The target is an IPExxxVDY family protein from a Flavobacteriales bacterium. Its site consists of one face of a helix, a nearby strand and the surrounding loops.

Target sequence: MKKTLFLDDIGLPEIKVLAINSHAKAYKLCWNINKELKLNFQKSEYKEITTQQKFLQYKHYNNDEVEYNIIANRSQRGYFIPDQKGVNYFLIINKKKTEYQKKEIIEKLRGNKEILYVSEIEIKKSTYIERFINDTKN

Starting 69-residue minibinder: NEEEEEEEEEKDVYLDLITEAVEELQERFGKEIAMRAVDEFFDIMDKEKVVTEEVMERILEEVIARFEN

In silico complex, binder last:
């Protein structure tokens, strides 16, 4: 007897998530990223529907779709991703990127004076994967 | 001290206005000196409770005055 499970049927995300550690406040970090990557992050706000928690957020749009999000991991009321408390910010890449494009983004981020380090998060193992996916809708 | 507890969640900073301020500092002082002026601009903004367009203009004028001497 053969089990048939289609990965496409479970709605796996096409996003990539980078953990960013920086002591800069969100506005300064995002301004520097706009300069370095030639992007146009603008302030938004993430609001978790179930908990009503609010987190600082900046969005960059491409063709009226969100291509990048930056979200602060810590708020006064808790963490965006509680099992990653050491992360200051997440950069969510909502558009498919080649490995070369992703490597270029990481290298540019690592060259920014406000960024201490950057690493990729393996989202398929995260218990909070839904929080990363919900950003793509706004 | 009422001013410290809410500002980080409610600070409204317009990134385009920051770019305009940085460009003015670069025009006045040249890129080399403006690097320090930009650092001072951000240091003052980090201390503000609420950052509006009017506050940013005031900070820009203060930084210009500091670096003209």
């Amino acid at each position: 007897m053969k089990k048939t499970l289609f990965l496409d049927d479970i709605g796996l995300p096409e996003i990539k998530v980078l953990a960013i550690n920086s002591h800069a406040k969100a506005y300064k970090l995002c301004w520097n990223i706009n300069k370095e990557l030639k992007l146009n992050f603008q302030k938004s706000e993430y609001k978790e529907i179930t908990t009503q928690q609010k987190f600082l957020q900046y969005k960059h749009y491409n063709n009226d779709e969100v291509e990048y999000n930056i979200i602060a991991n810590r708020s006064q009321r808790g963490y965006f991703i509680p099992d990653q408390k050491g992360v200051n910010y997440f950069l969510i890449i909502n558009k498919k990127k080649t490995e070369y494009q992703k490597k270029e983004i990481i290298e540019k981020l690592r060259g920014n004076k406000e960024i201490l380090y950057v690493s990729e998060i393996e989202i398929k193992k995260s218990t909070y994967i839904e929080r990363f996916i919900n950003d793509t809708k706004n | 001290n009422e001013e410290e507890e809410e500002e980080e969640e409610e600070k409204d900073v317009y990134l385009d206005l920051i770019t305009e301020a940085v460009e003015e500092l670069q025009e006045r002082f040249g890129k080399e000196i403006a690097m320090r002026a930009v650092d001072e601009f951000f240091d003052i903004m980090d201390k503000e409770k609420v950052v509006t367009e009017e506050v940013m203009e005031r900070i820009l004028e203060e930084v210009i005055a500091r670096f003209e001497n």

All structures and binding outcomes described here are computed predictions, not measurements. Initially, two binder helices cover target Tyr27 and Trp31, with target Lys25, Lys28 and Tyr58 nearby. Each variant is compared with its parent, the best design so far. Residues belong to the binder unless assigned to the target.

## Variant 1: p.Glu9Leu

Loop residue Glu9, which grazes target Leu56, becomes leucine. The predicted hold on the target is neither tighter nor looser, and the parent stays. Leu9 finds no lasting partner, suggesting that it remains exposed, and Lys11 stops resting on target Tyr27.

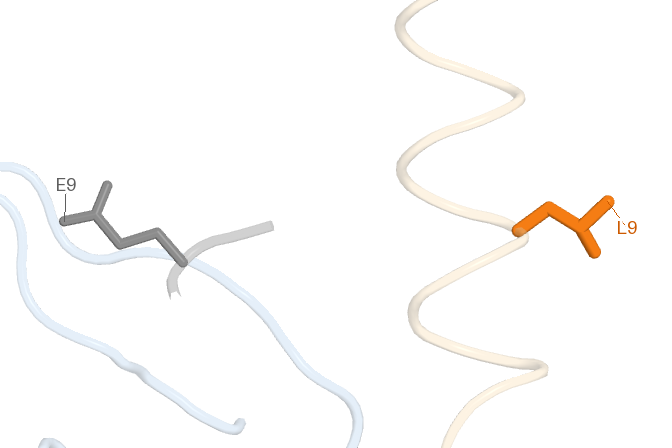
Overlay of the old binder on the new pose at p.Glu9Leu, with the old side chain gray and the new orange; target residues, blue in close-ups, are too distant to appear. The close-ups each come from a single predicted structure, whose polar contacts are dashed; the description keeps to bonds found in a majority of the models.

## Variant 2: p.Glu2Ser and p.Gln26Glu

Neither Glu2 in the N-terminal loop nor Gln26 in helix 1 steadily contacts the target. Together, p.Glu2Ser and p.Gln26Glu give a predicted better binder, and both are carried forward. The pose shifts, but neither new residue engages the target, so contacts explain neither the gain nor which mutation supplies it.

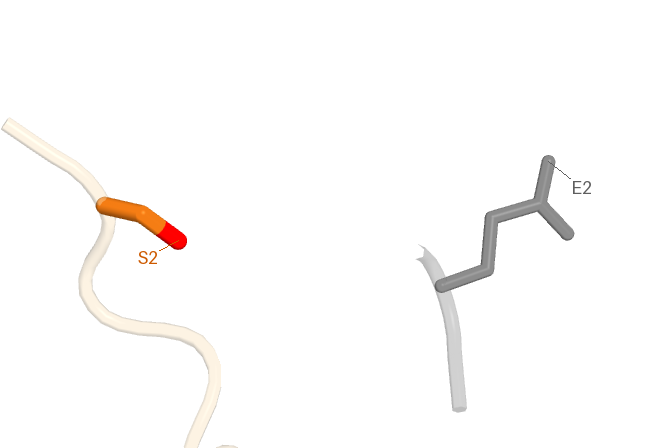
Overlay at p.Glu2Ser, with no target residue in range.

## Variant 3: p.Lys11Gln

Loop residue Lys11 now lightly touches target Lys43. For p.Lys11Gln, the model expects binding to fall sharply, and the parent stays. Gln11 lies against target Leu56 and Asp12 against target Lys43, while Asp46 loses its packing on target Tyr27. The shifted pose may trade a central contact for less useful peripheral ones.

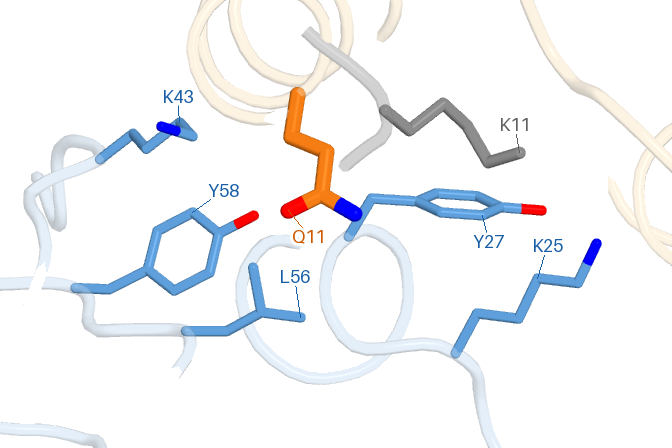
p.Lys11Gln with target Lys25, Tyr27, Lys43, Leu56 and Tyr58.

## Variant 4: p.Asp43Glu

Asp43 in helix 2 has no stable target contact. In the predictions, p.Asp43Glu appears neutral and is not kept. Although the pose moves, Glu43 also lacks a partner, consistent with a conservative change outside the interface.

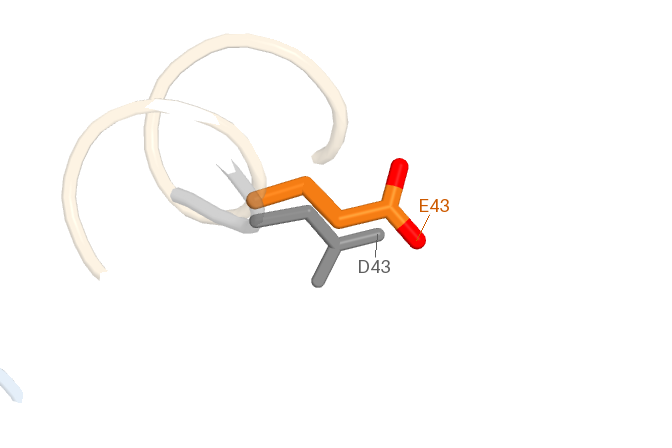
p.Asp43Glu, with no target residue nearby.

## Variant 5: p.Asp39Arg

Asp39 in helix 2 forms a salt bridge with target Lys113. By the model's reckoning, the p.Asp39Arg variant binds more weakly than the parent, which stays. Arg39 puts a positive charge beside that lysine, the pose shifts, and Asp46 no longer packs against target Tyr27. Exchanging attraction for repulsion probably explains the decline.

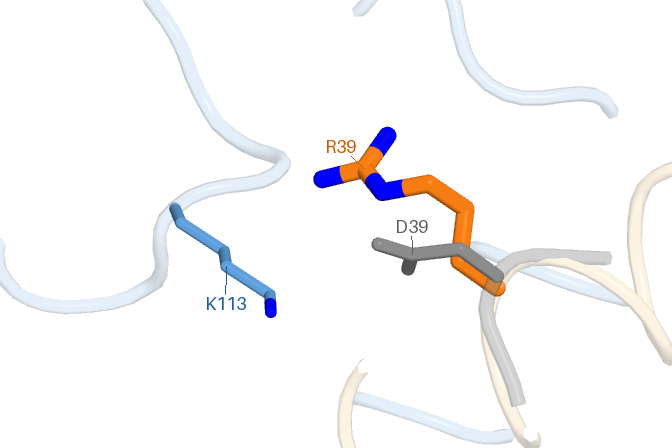
p.Asp39Arg with target Lys113.

## Variant 6: p.Ile18Leu

Ile18 in helix 1, seated against target Tyr27 and Trp31, becomes leucine. The modelled hold is looser, and the mutation is dropped. Leu18 meets the same rings in a shifted pose, suggesting that side-chain shape matters here as well as hydrophobicity.

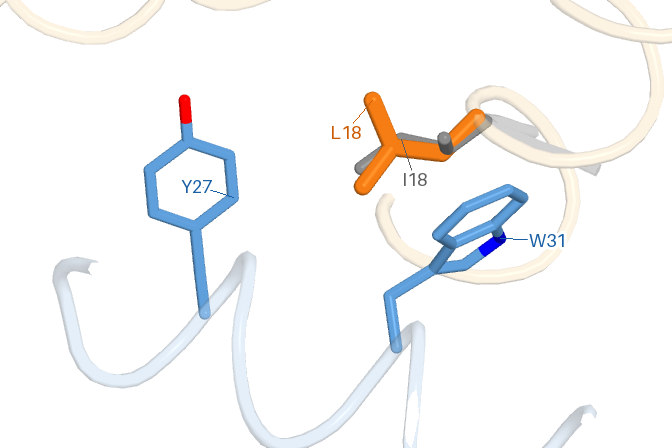
p.Ile18Leu with target Tyr27 and Trp31.

## Variant 7: p.Met45Phe and p.Asp46Glu

Met45 and Asp46 in helix 2 both rest on target Tyr27. Asp46 also hydrogen-bonds to it and makes a backbone hydrogen bond with target Lys25. Together, p.Met45Phe and p.Asp46Glu give a predicted far poorer binder, and neither is kept. No reliable pose emerges. The larger side chains may crowd the tyrosine, but their effects cannot be separated.

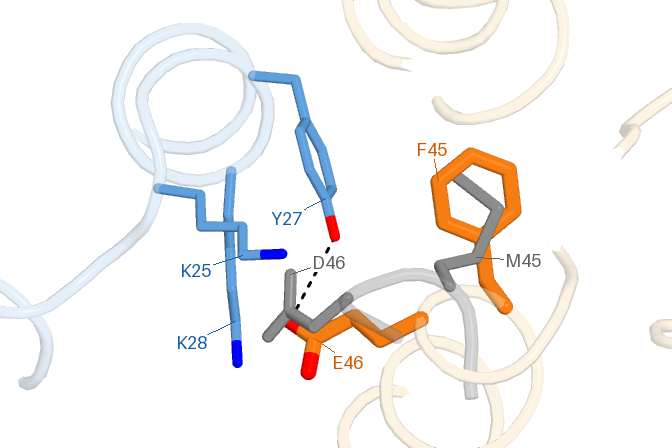
p.Met45Phe and p.Asp46Glu with target Lys25, Tyr27 and Lys28.

## Variant 8: p.Ile18Thr

The parent's Ile18 contacts target Tyr27 and Trp31. For p.Ile18Thr, the model expects binding to fall steeply, so isoleucine stays. The binder cannot be placed with confidence. Threonine keeps the β-branch but is smaller and polar, and probably covers the rings poorly.

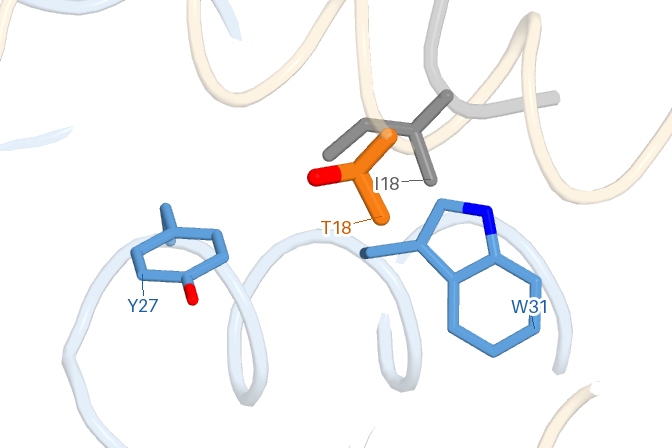
p.Ile18Thr with target Tyr27 and Trp31.

## Variant 9: p.Tyr14Asp

Loop residue Tyr14 makes no sustained target contact. In the predictions, p.Tyr14Asp appears to boost binding and joins the parent. The pose shifts, yet Asp14 has no partner either, so contacts leave the gain unexplained. Aspartate might stabilize the start of helix 1 or complement the lysine-rich site from a distance.

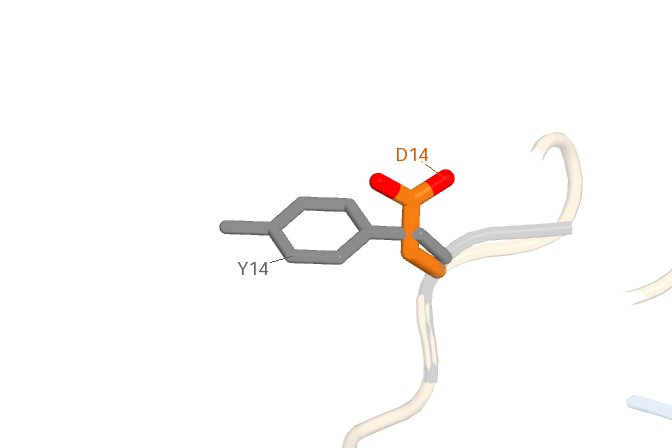
p.Tyr14Asp, with no target residue nearby.

## Variant 10: p.Glu10Leu

Loop residue Glu10 lies against target Leu56. By the model's reckoning, the p.Glu10Leu variant is a weaker binder, and it is set aside. Leu10 only brushes target Lys43. Glu6 gains a hydrogen bond to the backbone of target Gln76, but Lys11 and Asp46 lose their packing against target Tyr27. Glutamate may therefore help position the loop.

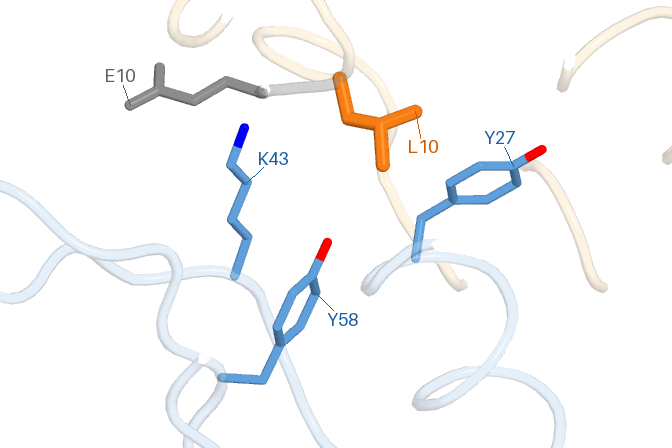
Overlay at p.Glu10Leu with target Tyr27, Lys43 and Tyr58.

## Variant 11: p.Glu9Leu

Glu9, still grazing target Leu56, becomes leucine in the current parent. The predicted hold is about the same, and the parent stays. Leu9 makes a backbone hydrogen bond with target Lys43, but its nonpolar side chain seems to add little.

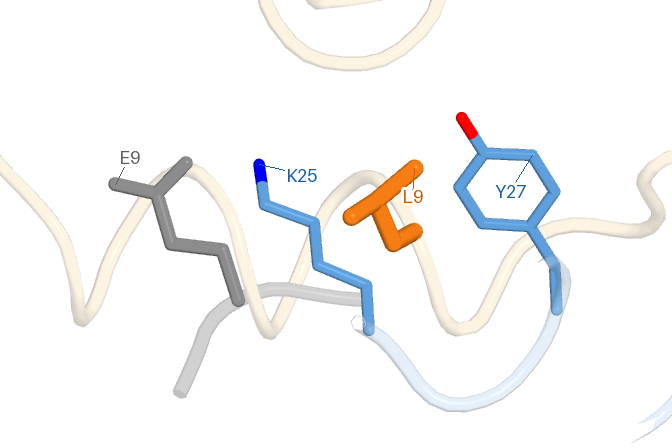
Overlay at p.Glu9Leu with target Lys25 and Tyr27.

## Variant 12: p.Asp16Asn

Asp16 in helix 1 skims target Asn40 and Gln42. With p.Asp16Asn, the binder is predicted to be on par with the parent, which stays. Asn16 keeps both marginal contacts, suggesting that the charge is dispensable.

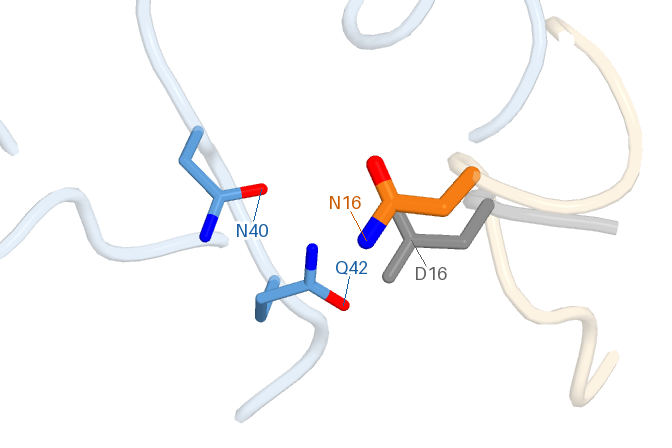
p.Asp16Asn with target Asn40 and Gln42.

## Variant 13: p.Glu3Asp and p.Glu8Asp

In the loop, Glu3 just reaches target Arg74 and Glu8 rests on target Leu56. For p.Glu3Asp with p.Glu8Asp, the model expects binding to hold, and neither is adopted. Both shorter side chains lose their contacts while keeping their charge, so those contacts probably matter little.

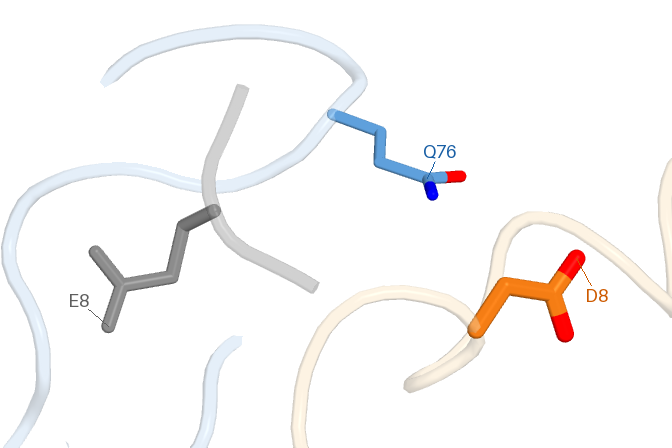
Overlay at p.Glu8Asp with target Gln76.

## Variant 14: p.Asp16Thr

Asp16, at the fringe of target Asn40 and Gln42, becomes threonine. In the predictions, this appears to boost binding, and the variant becomes the parent. Thr16 touches the same pair just as lightly, but the pose shifts. Glu6 now packs against target Arg77, Glu7 makes a backbone hydrogen bond with target Gln76, and Glu8 nears the like-charged target Glu45. Lys11 and Val13 leave target Tyr27, and Lys11 escapes the positive charge of target Lys25. Since asparagine is neutral in effect here, the gain may reflect this rearrangement more than removal of the charge.

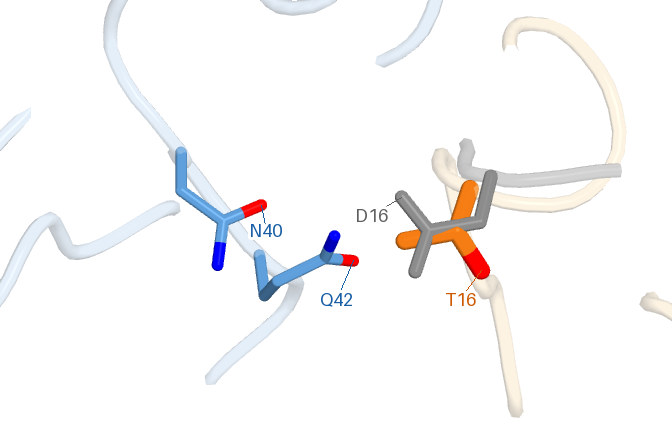
p.Asp16Thr with target Asn40 and Gln42.

## Variant 15: p.Glu8Met and p.Thr16Asn

Glu8 sits near target Glu45, and Thr16 brushes target Asn40 and Gln42. By the model's reckoning, combining p.Glu8Met and p.Thr16Asn weakens binding, and the parent stays. Met8 grazes target Gln76, and Asn16 target Asn40. Glu6 and Glu7 lose their new contacts, Glu10 leaves target Tyr27, and Lys11 and Val13 return to it, with Lys11 again near target Lys25. Losing threonine could explain this reversal, although methionine may contribute.

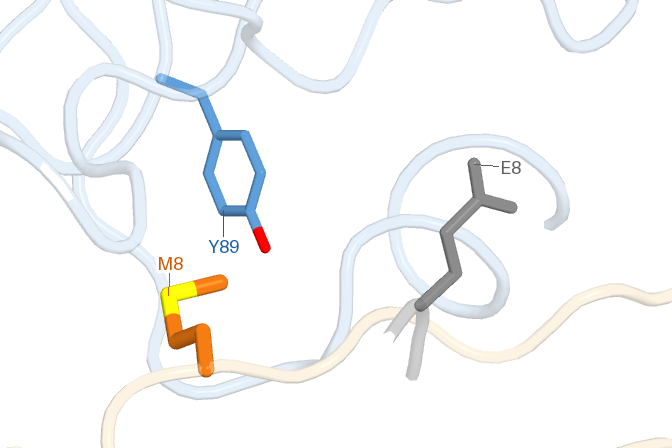
Overlay at p.Glu8Met with target Tyr89.

## Variant 16: p.Phe42Glu

Phe42 in helix 2, nestled against target Tyr27, Lys28 and Trp31, becomes glutamate. The computed hold is far looser, and the parent stays. No dependable pose is found, probably because a carboxylate cannot replace the ring's packing and is costly to bury.

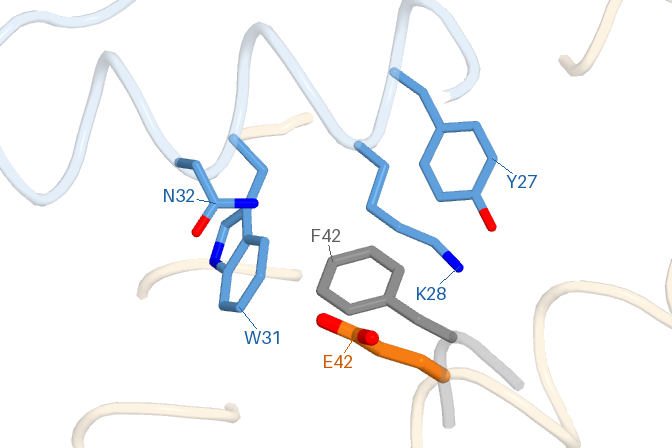
p.Phe42Glu with target Tyr27, Lys28, Trp31 and Asn32.

## Final design and target preferences

The best design is variant 14, carrying p.Glu2Ser, p.Tyr14Asp, p.Asp16Thr and p.Gln26Glu. It is predicted to bind far better than the starting design, with a confidently modelled interface.

Final sequence: NSEEEEEEEEKDVDLTLITEAVEELEERFGKEIAMRAVDEFFDIMDKEKVVTEEVMERILEEVIARFEN

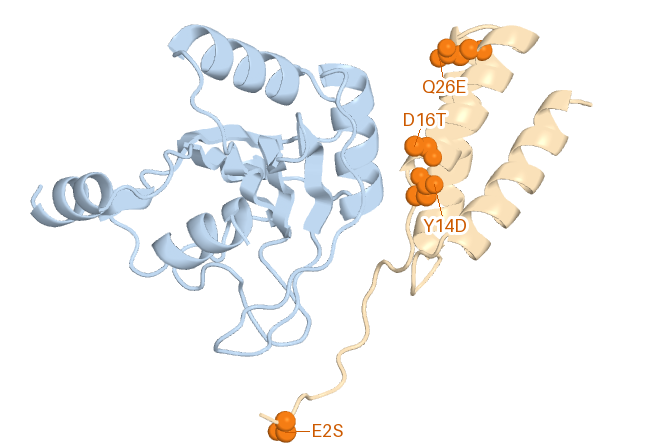
The final complex, with the target pale blue, the binder pale orange and side chains that differ from the start as orange spheres.

The predictions favor a closely fitted hydrophobic surface over target Tyr27 and Trp31, with isoleucine at binder position 18 and phenylalanine at 42. Leu15, Val22, Val38, Met45 and Val51 extend this surface, and Thr19 hydrogen-bonds to target Trp31, although none of these is tested alone.

Around this core, they favor an acid at 39, lysine over glutamine at 11, aspartate at 14 and threonine at 16, the last two probably acting indirectly. Glutamate suits position 10, where it finally hydrogen-bonds to target Tyr58 and the backbone of target Ala26 and Tyr27. Positions 3, 8, 9 and 43 tolerate some substitution. The predictions argue against polar or reshaped side chains in the core, enlarging 45 and 46 together, leucine at 10, and a positive charge facing target Lys113.